# A nanobody against the helical face of MntR

A tyrosine on one helix of the target, the bacterial transcriptional regulator MntR, lay against two phenylalanines of the starting nanobody at once. Around it stretched a mostly helical surface that mixed leucines, serines and a methionine with lysines and glutamates.

Target sequence: MVSSESLEMYLETILLLEKSHGHAHGVEIARELGVSKASVTKAMKKLQTRGFIYKESYGTITLTERGMELSSSIYKKHELIKRYLMHSLNLEESEAEENACRMEHIVTDSFIKAAKTYLESQDILFR

Starting nanobody: DVQLQASGGGSVQAGGSLRLSCVASQNISDFFWMGWYRQVPGSQRERVALIFGDNITYAGSVEGRFTISRDNAKNSIYLQMNNLKPEDSAVYYCRAFGFDFYWGQGTQVTVSS

Predicted structure:
Amino acid sequence: MVSSESLEMYLETILLLEKSHGHAHGVEIARELGVSKASVTKAMKKLQTRGFIYKESYGTITLTERGMELSSSIYKKHELIKRYLMHSLNLEESEAEENACRMEHIVTDSFIKAAKTYLESQDILFR
Amino acid sequence: DVQLQASGGGSVQAGGSLRLSCVASQNISDFFWMGWYRQVPGSQRERVALIFGDNITYAGSVEGRFTISRDNAKNSIYLQMNNLKPEDSAVYYCRAFGFDFYWGQGTQVTVSS
Repeated sequence: MVSSESLEMYLETILLLEKSHGHAHGVEIARELGVSKASVTKAMKKLQTRGFIYKESYGTITLTERGMELSSSIYKKHELIKRYLMHSLNLEESEAEENACRMEHIVTDSFIKAAKTYLESQDILFR
Repeated sequence: DVQLQASGGGSVQAGGSLRLSCVASQNISDFFWMGWYRQVPGSQRERVALIFGDNITYAGSVEGRFTISRDNAKNSIYLQMNNLKPEDSAVYYCRAFGFDFYWGQGTQVTVSS
């Protein structure tokens, strides 16, 4: 559970770096997550072994198709929770963002389904 | 609901060209990423090309021959396929990720020797 949550944080970070810069490197990942380079190296080995990333020339980290699917799903949960918190609890965006980051790796599927149903009932979410 | 409509498939001789189009029912600038996938019967769908923010990636097997592009005003993405090979024969699908994952209907591409 805890190691799975940690790997999800790495996957989401890689997704966002690829979107913004076109590439993801260990140094950037370490900076974004506030972790050591050694921790990044260990996590990348685990992600690679599980088939979620591969390394290209010059140390570029790239998501596999399975990695893209999983990281996109994690990002979707993040955005859903954030919107739920903003609209149901009237939280400011920055507060909702922080709580979404904390919650996205641990909430149940039932929570996600209920949050989605709420947003749809408010005509806020396009499916 | 989000709808993606792919078109432009057909039959062509090896070495020829085709251009695929995918029209979305919403503003495509709202998608996190969009792309083209293809499937040969009996295989899983494989990614061919992806627009991901301002970045574009291609599968190695099509790099240099295929070009993905977008036209936000027409809510469309395109796949220009040049120097087609029999191995490119497949059903081609457009895909998008926004709030959710979306698939278009397939369009058949057949390349004969």

Residues are numbered sequentially along each chain, without an antibody numbering scheme. Nothing was measured in a laboratory: every structure and every effect on binding was a computed prediction. Each trial made one mutation in the running best, initially the starting nanobody, and was compared with it.

## Aromatic side chains near the target's Met68 and Ser72

If I had to sum up the predicted effect of W33L in a word, it would be neutral. The binder's Trp33, in CDR1, had rested against the target's Met68 and formed a hydrogen bond with Ser72. Leucine kept the methionine contact but had no polar group for the bond. Nearby, the binder's Phe32 traded the target's Leu15, Leu16 and Lys19 for Ser72, while its Arg47 gained hydrogen bonds to the backbone of the target's Leu63 and Thr64. These gains may have offset the losses. The running best kept Trp33.

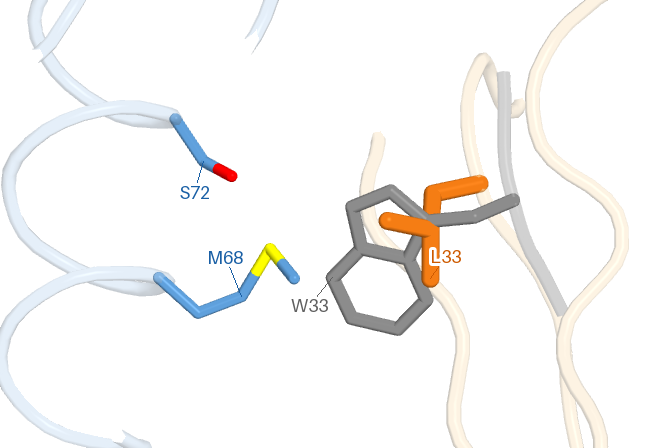
W33L beside Met68 and Ser72, with the old side chain in gray, the new one in orange and the target's residues in blue. Here and below, any dashes link polar atoms that lie close in one sampled model; only those that persist from model to model count as bonds in the text.

In the F101Y variant, the binder's predicted hold on the target was far weaker. Phe101, in CDR3, had lain across the target's Ser72 and Ser73. Tyrosine instead touched Glu69 and hydrogen-bonded to its backbone. The binder's Phe99 gained a contact with Lys76, but its Phe32, Phe52 and Phe97 lost the target's Leu16, Met68 and Tyr75, respectively. Accommodating one hydroxyl apparently disturbed packing across the interface, a cost the new hydrogen bond did not repay. Phe101 stayed.

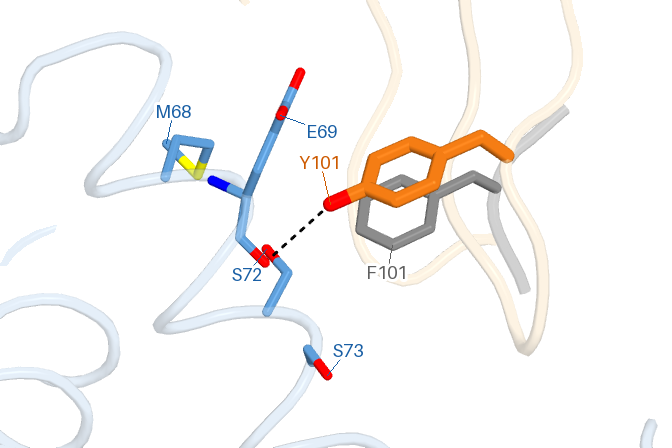
F101Y with the target's Met68, Glu69, Ser72 and Ser73.

Binding was modelled for F52Y, which neither helped nor hurt. Phe52, in CDR2, had touched the target's Leu15, Glu18, Lys19 and Met68. Tyrosine gave up Leu15 and added a hydrogen bond to Glu18, and the binder's Arg47 gained one to the backbone of the target's Leu63. Here a hydroxyl found an acidic partner, but trading nonpolar contact for polar contact seemed to come out even. The mutation was not kept.

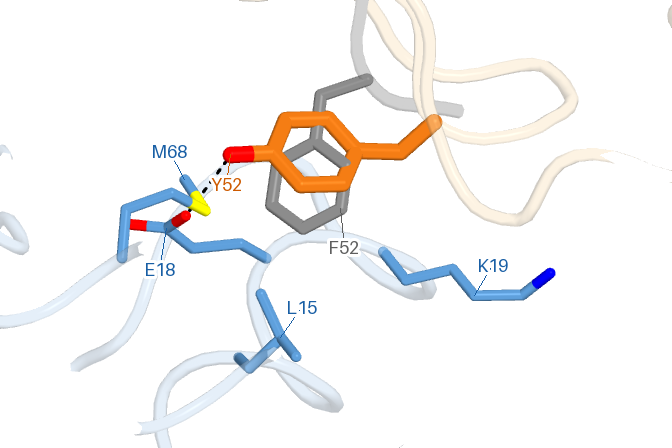
F52Y with the target's Leu15, Glu18, Lys19 and Met68.

## CDR3 along the target's helices

In a word, the prediction for Y102E was worse, and by a wide margin. The binder's Tyr102 had only grazed the target's Phe126, yet with glutamate there the complex could not be modelled reliably. So light a contact did not explain the loss. The tyrosine may have supported the shape of CDR3, or a negative charge may have been unwelcome. Tyr102 was retained.

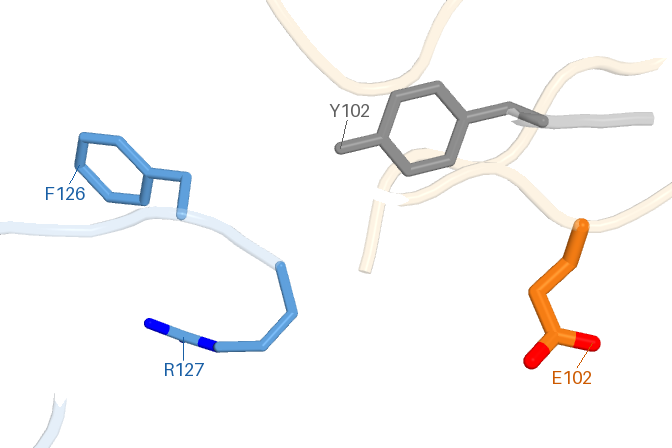
Y102E near the target's Phe126 and Arg127, with the variant laid onto the earlier design's pose.

With F97W, the binder's computed hold was much weaker. Phe97 had nestled against the target's Ser72, Tyr75 and Lys76, where a flat ring could meet both an aromatic neighbour and the hydrocarbon stem of a lysine. The tryptophan variant had no trustworthy placement on the target. Its larger double ring may not have fitted the space, and the running best kept phenylalanine.

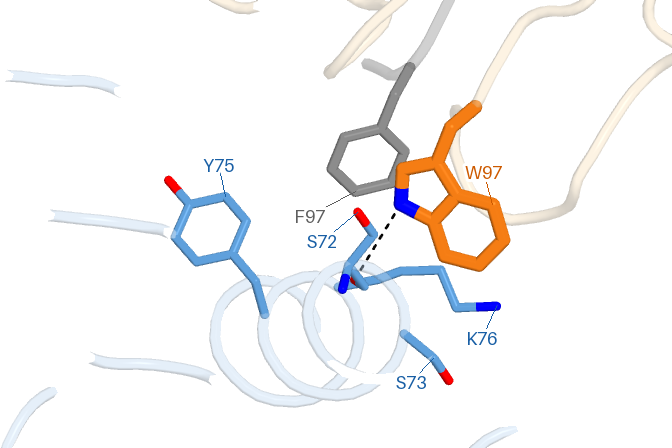
F97W with the target's Ser72, Ser73, Tyr75 and Lys76.

Binding was next predicted for R95H, which hurt it badly. The binder's Arg95 had formed salt bridges with the target's Glu65 and Glu69. With histidine, no dependable arrangement of the two proteins emerged. Histidine is shorter than arginine and mostly uncharged at neutral pH, so it probably lacked both the reach and the charge for this acidic pair. Arg95 remained.

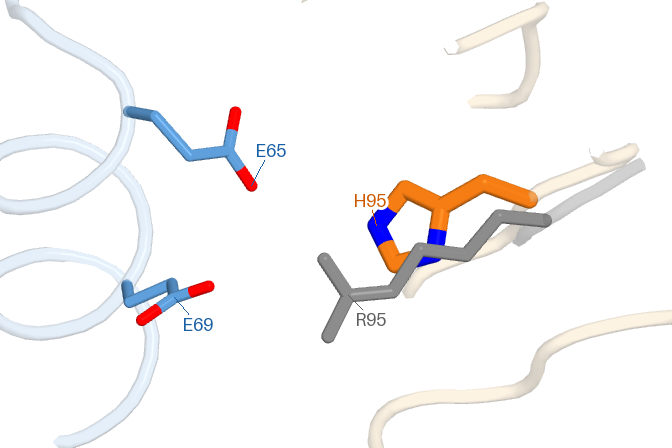
R95H with the target's Glu65 and Glu69.

One word for the predicted effect of F99L would be better. The binder's Phe99 had touched the target's Glu79, Leu80, Arg83 and Leu125, and leucine touched the same residues. The contacts alone therefore did not explain the gain. A smaller aliphatic side chain may have settled more comfortably among the two leucines and the stems of the charged residues. The F99L variant became the running best.

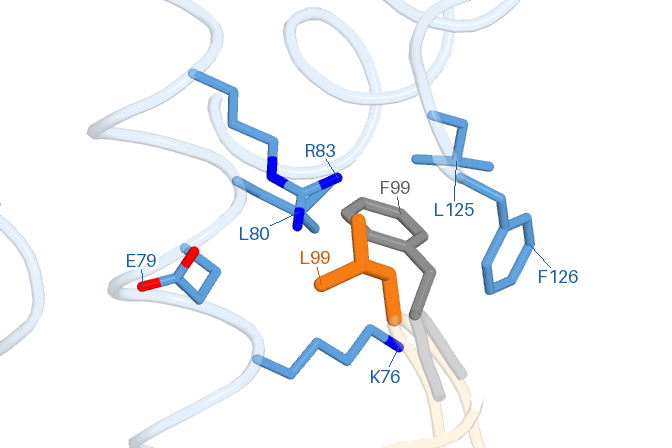
F99L with the target's Lys76, Glu79, Leu80, Arg83, Leu125 and Phe126.

## The loops around the target's Lys19 and Tyr75

In the F52P variant, the binder's modelled grip was weaker. Where the CDR2 phenylalanine had reached the target's Leu15, Glu18, Lys19 and Met68, proline only brushed Lys19. Its short ring probably left the patch uncovered, and its constrained backbone may also have strained the loop. The mutation was set aside.

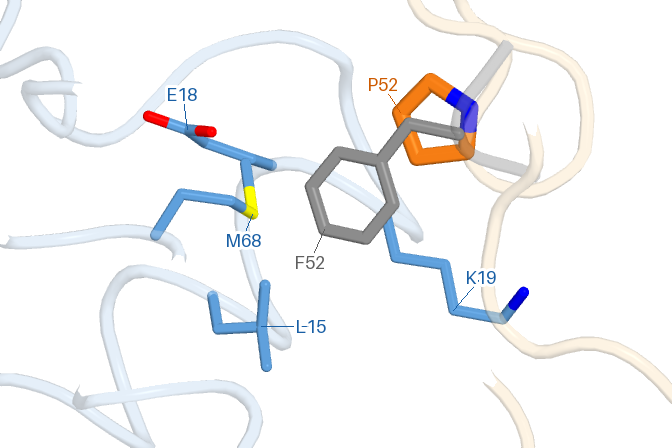
F52P with the target's Leu15, Glu18, Lys19 and Met68.

Binding was computed for F97G, which did it great harm. Glycine maintained none of the phenylalanine's contacts with the target's Ser72, Tyr75 and Lys76, and the nanobody sat differently. Its Phe32 gained Lys76 and its Phe101 gained Glu69, while its Val2, Phe32 and Phe52 lost the target's Phe126, Leu16 and Glu18, respectively. This suggested that the ring had helped position the whole binder. Phe97 was kept.

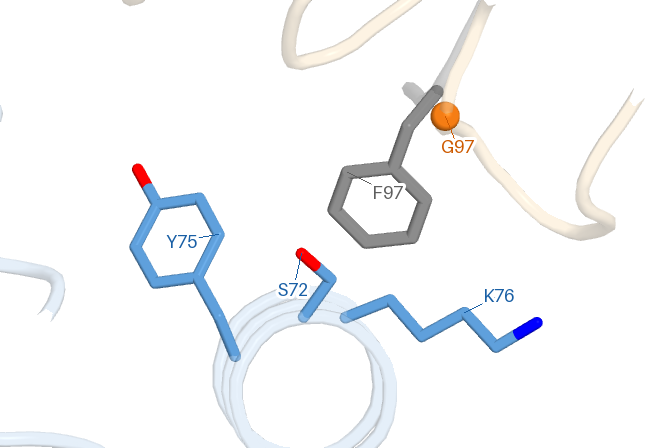
F97G with the target's Ser72, Tyr75 and Lys76.

Summed up in a word, L50D was predicted to be worse. The binder's Leu50, in CDR2, had made only glancing contact with the target's Met68. Aspartate formed a salt bridge with Lys19, but in a repositioned complex. The binder's Phe32 left the target's Leu15 and Leu16 for Lys76 and Glu79, its Trp33 gained Lys19, and its Val2 lost Phe126. The new charge pair seemed to come at the expense of better nonpolar packing, and Leu50 stayed.

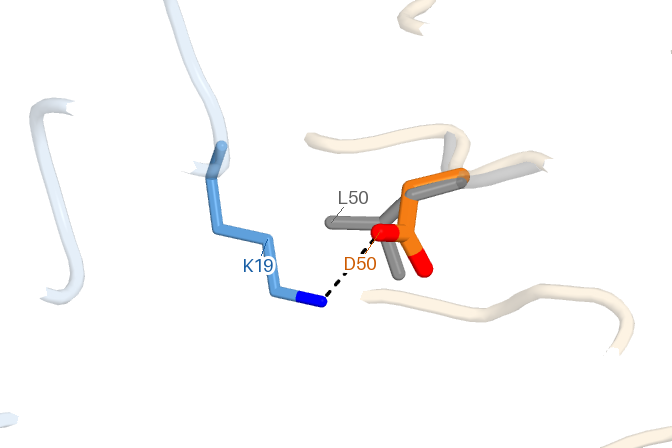
L50D with the target's Lys19, showing the old binder laid onto the new pose.

With F32V, the binder's expected hold on the target was weaker. Phe32, in CDR1, had spanned the target's Leu15, Leu16, Lys19 and Tyr75. Valine still met Lys19 and Tyr75 but reached neither leucine. Although it was hydrophobic too, it was apparently too short to cover the patch. The running best was unchanged.

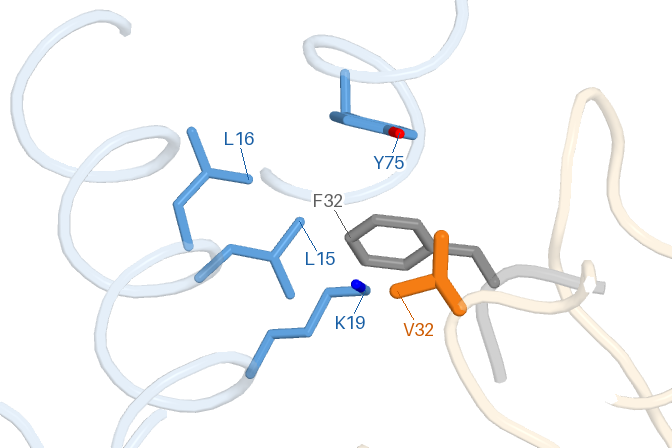
F32V with the target's Leu15, Leu16, Lys19 and Tyr75.

Binding was evaluated for N55V, which was predicted to hurt it. In the running best, Asn55 of CDR2 lay against the target's loop residue Gly22, and valine did likewise, so the contacts offered no explanation. Asparagine readily adopts turn conformations that branched valine disfavors, which may have mattered to the binder's loop. Asn55 was retained.

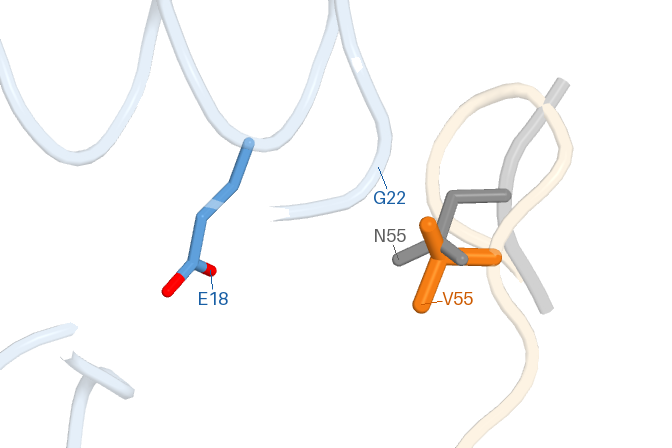
N55V with the target's Glu18 and Gly22.

My one-word summary of the prediction for F97A would be worse, and greatly so. Alanine made no lasting contact with the target, whereas the binder's phenylalanine had met Ser72, Tyr75 and Lys76. Taken with glycine and tryptophan, this pointed to a close fit, in which small residues left a gap and a larger ring was hard to accommodate. Phe97 again stayed.

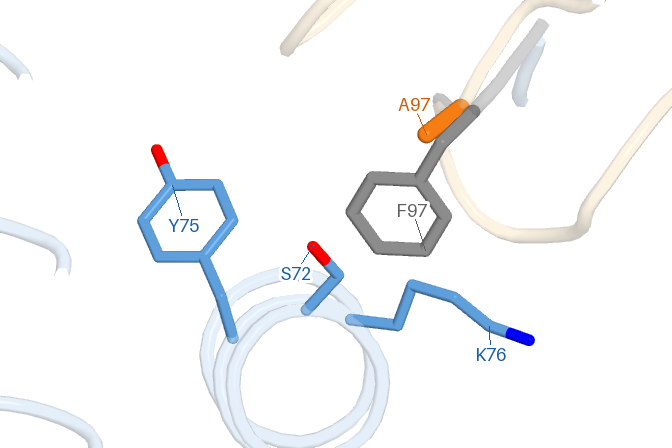
F97A with the target's Ser72, Tyr75 and Lys76.

In the F52L variant, the binder's predicted hold was stronger. Leucine preserved the phenylalanine's contacts with the target's Leu15, Glu18 and Lys19 and gave up Met68, so added contact at this position did not account for the gain. Since tyrosine had been neutral and proline worse, the position seemed to need enough length to cover the patch, with a flexible aliphatic shape perhaps fitting better than a flat ring. F52L joined F99L in the running best.

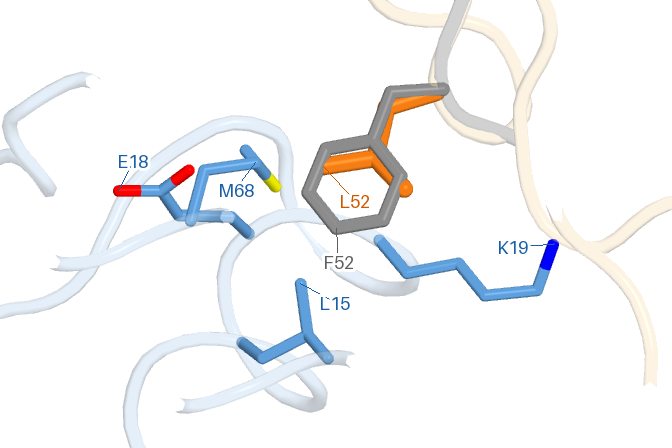
F52L with the target's Leu15, Glu18, Lys19 and Met68.

## The aspartates of CDR3 and CDR1

Binding was modelled for D100P, which hurt it severely. The binder's Asp100, in CDR3, had formed salt bridges with the target's Lys76 and Lys116. Proline held no consistent contact, and the nanobody moved. Its Phe32 gained Lys76 but lost Leu16 and a backbone hydrogen bond to Lys19. Its Arg47 switched from the target's Glu65 to Glu18, while its Arg45 took up Glu65. Losing the charge was a likely cause, though proline could also have distorted CDR3, and this trial could not separate the two. Asp100 was kept.

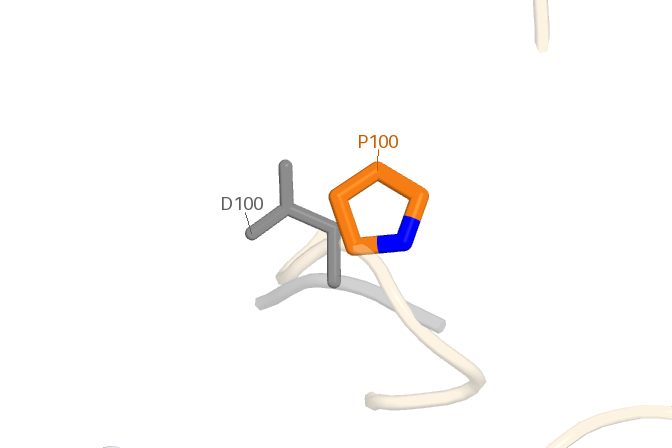
D100P with the old binder laid onto the new pose, where no target residue was close enough to be drawn.

The word for the predicted effect of D30E would be neutral. Aspartate and glutamate at this CDR1 position both just skimmed the target's Phe126, and the binder's Phe101 lost its contact with Ser73. Lengthening a peripheral side chain while preserving its charge apparently mattered little. The mutation was not carried forward.

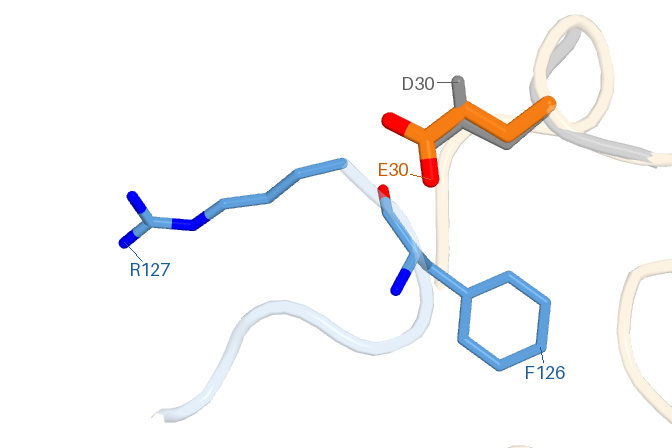
D30E with the target's Phe126 and Arg127.

## The interface as a whole

The best design overall carried F99L and F52L. It was predicted to bind far better than the starting nanobody, and its interface was modelled with confidence.

Final nanobody: DVQLQASGGGSVQAGGSLRLSCVASQNISDFFWMGWYRQVPGSQRERVALILGDNITYAGSVEGRFTISRDNAKNSIYLQMNNLKPEDSAVYYCRAFGLDFYWGQGTQVTVSS

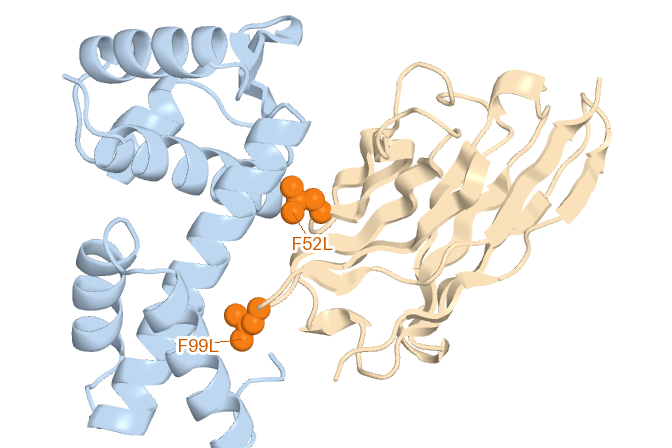
The final complex, with the target in pale blue, the binder in pale orange and the side chains that differ from the start as orange spheres.

The predictions favored a binder with phenylalanines in three places: position 97 against the target's Ser72, Tyr75 and Lys76, position 101 over Ser72 and Ser73, and position 32 reaching from Tyr75 to Leu15 and Leu16. They favored leucine over phenylalanine at binder position 52, beside the target's Leu15, Glu18 and Lys19, and at position 99, beside Glu79, Arg83 and Leu125.

They also favored complementary charges, with the binder's Arg95 facing the target's Glu69 and its Asp100 paired with Lys76 and Lys116. The framework residues Tyr37 and Arg47 engaged the target's Glu65, though neither was tested by mutation. The binder's Tyr102, Leu50 and Asn55 were worth keeping despite their light contacts, while positions 30 and 33 each tolerated the one substitution tried.

The changes to avoid, by these predictions, were shrinking or enlarging Phe97, shortening Phe32, removing the charge at 95, and putting proline at 52 or 100. The predictions also disfavored a new hydrogen bond or salt bridge that came at the cost of packing elsewhere, as with tyrosine at 101 and aspartate at 50.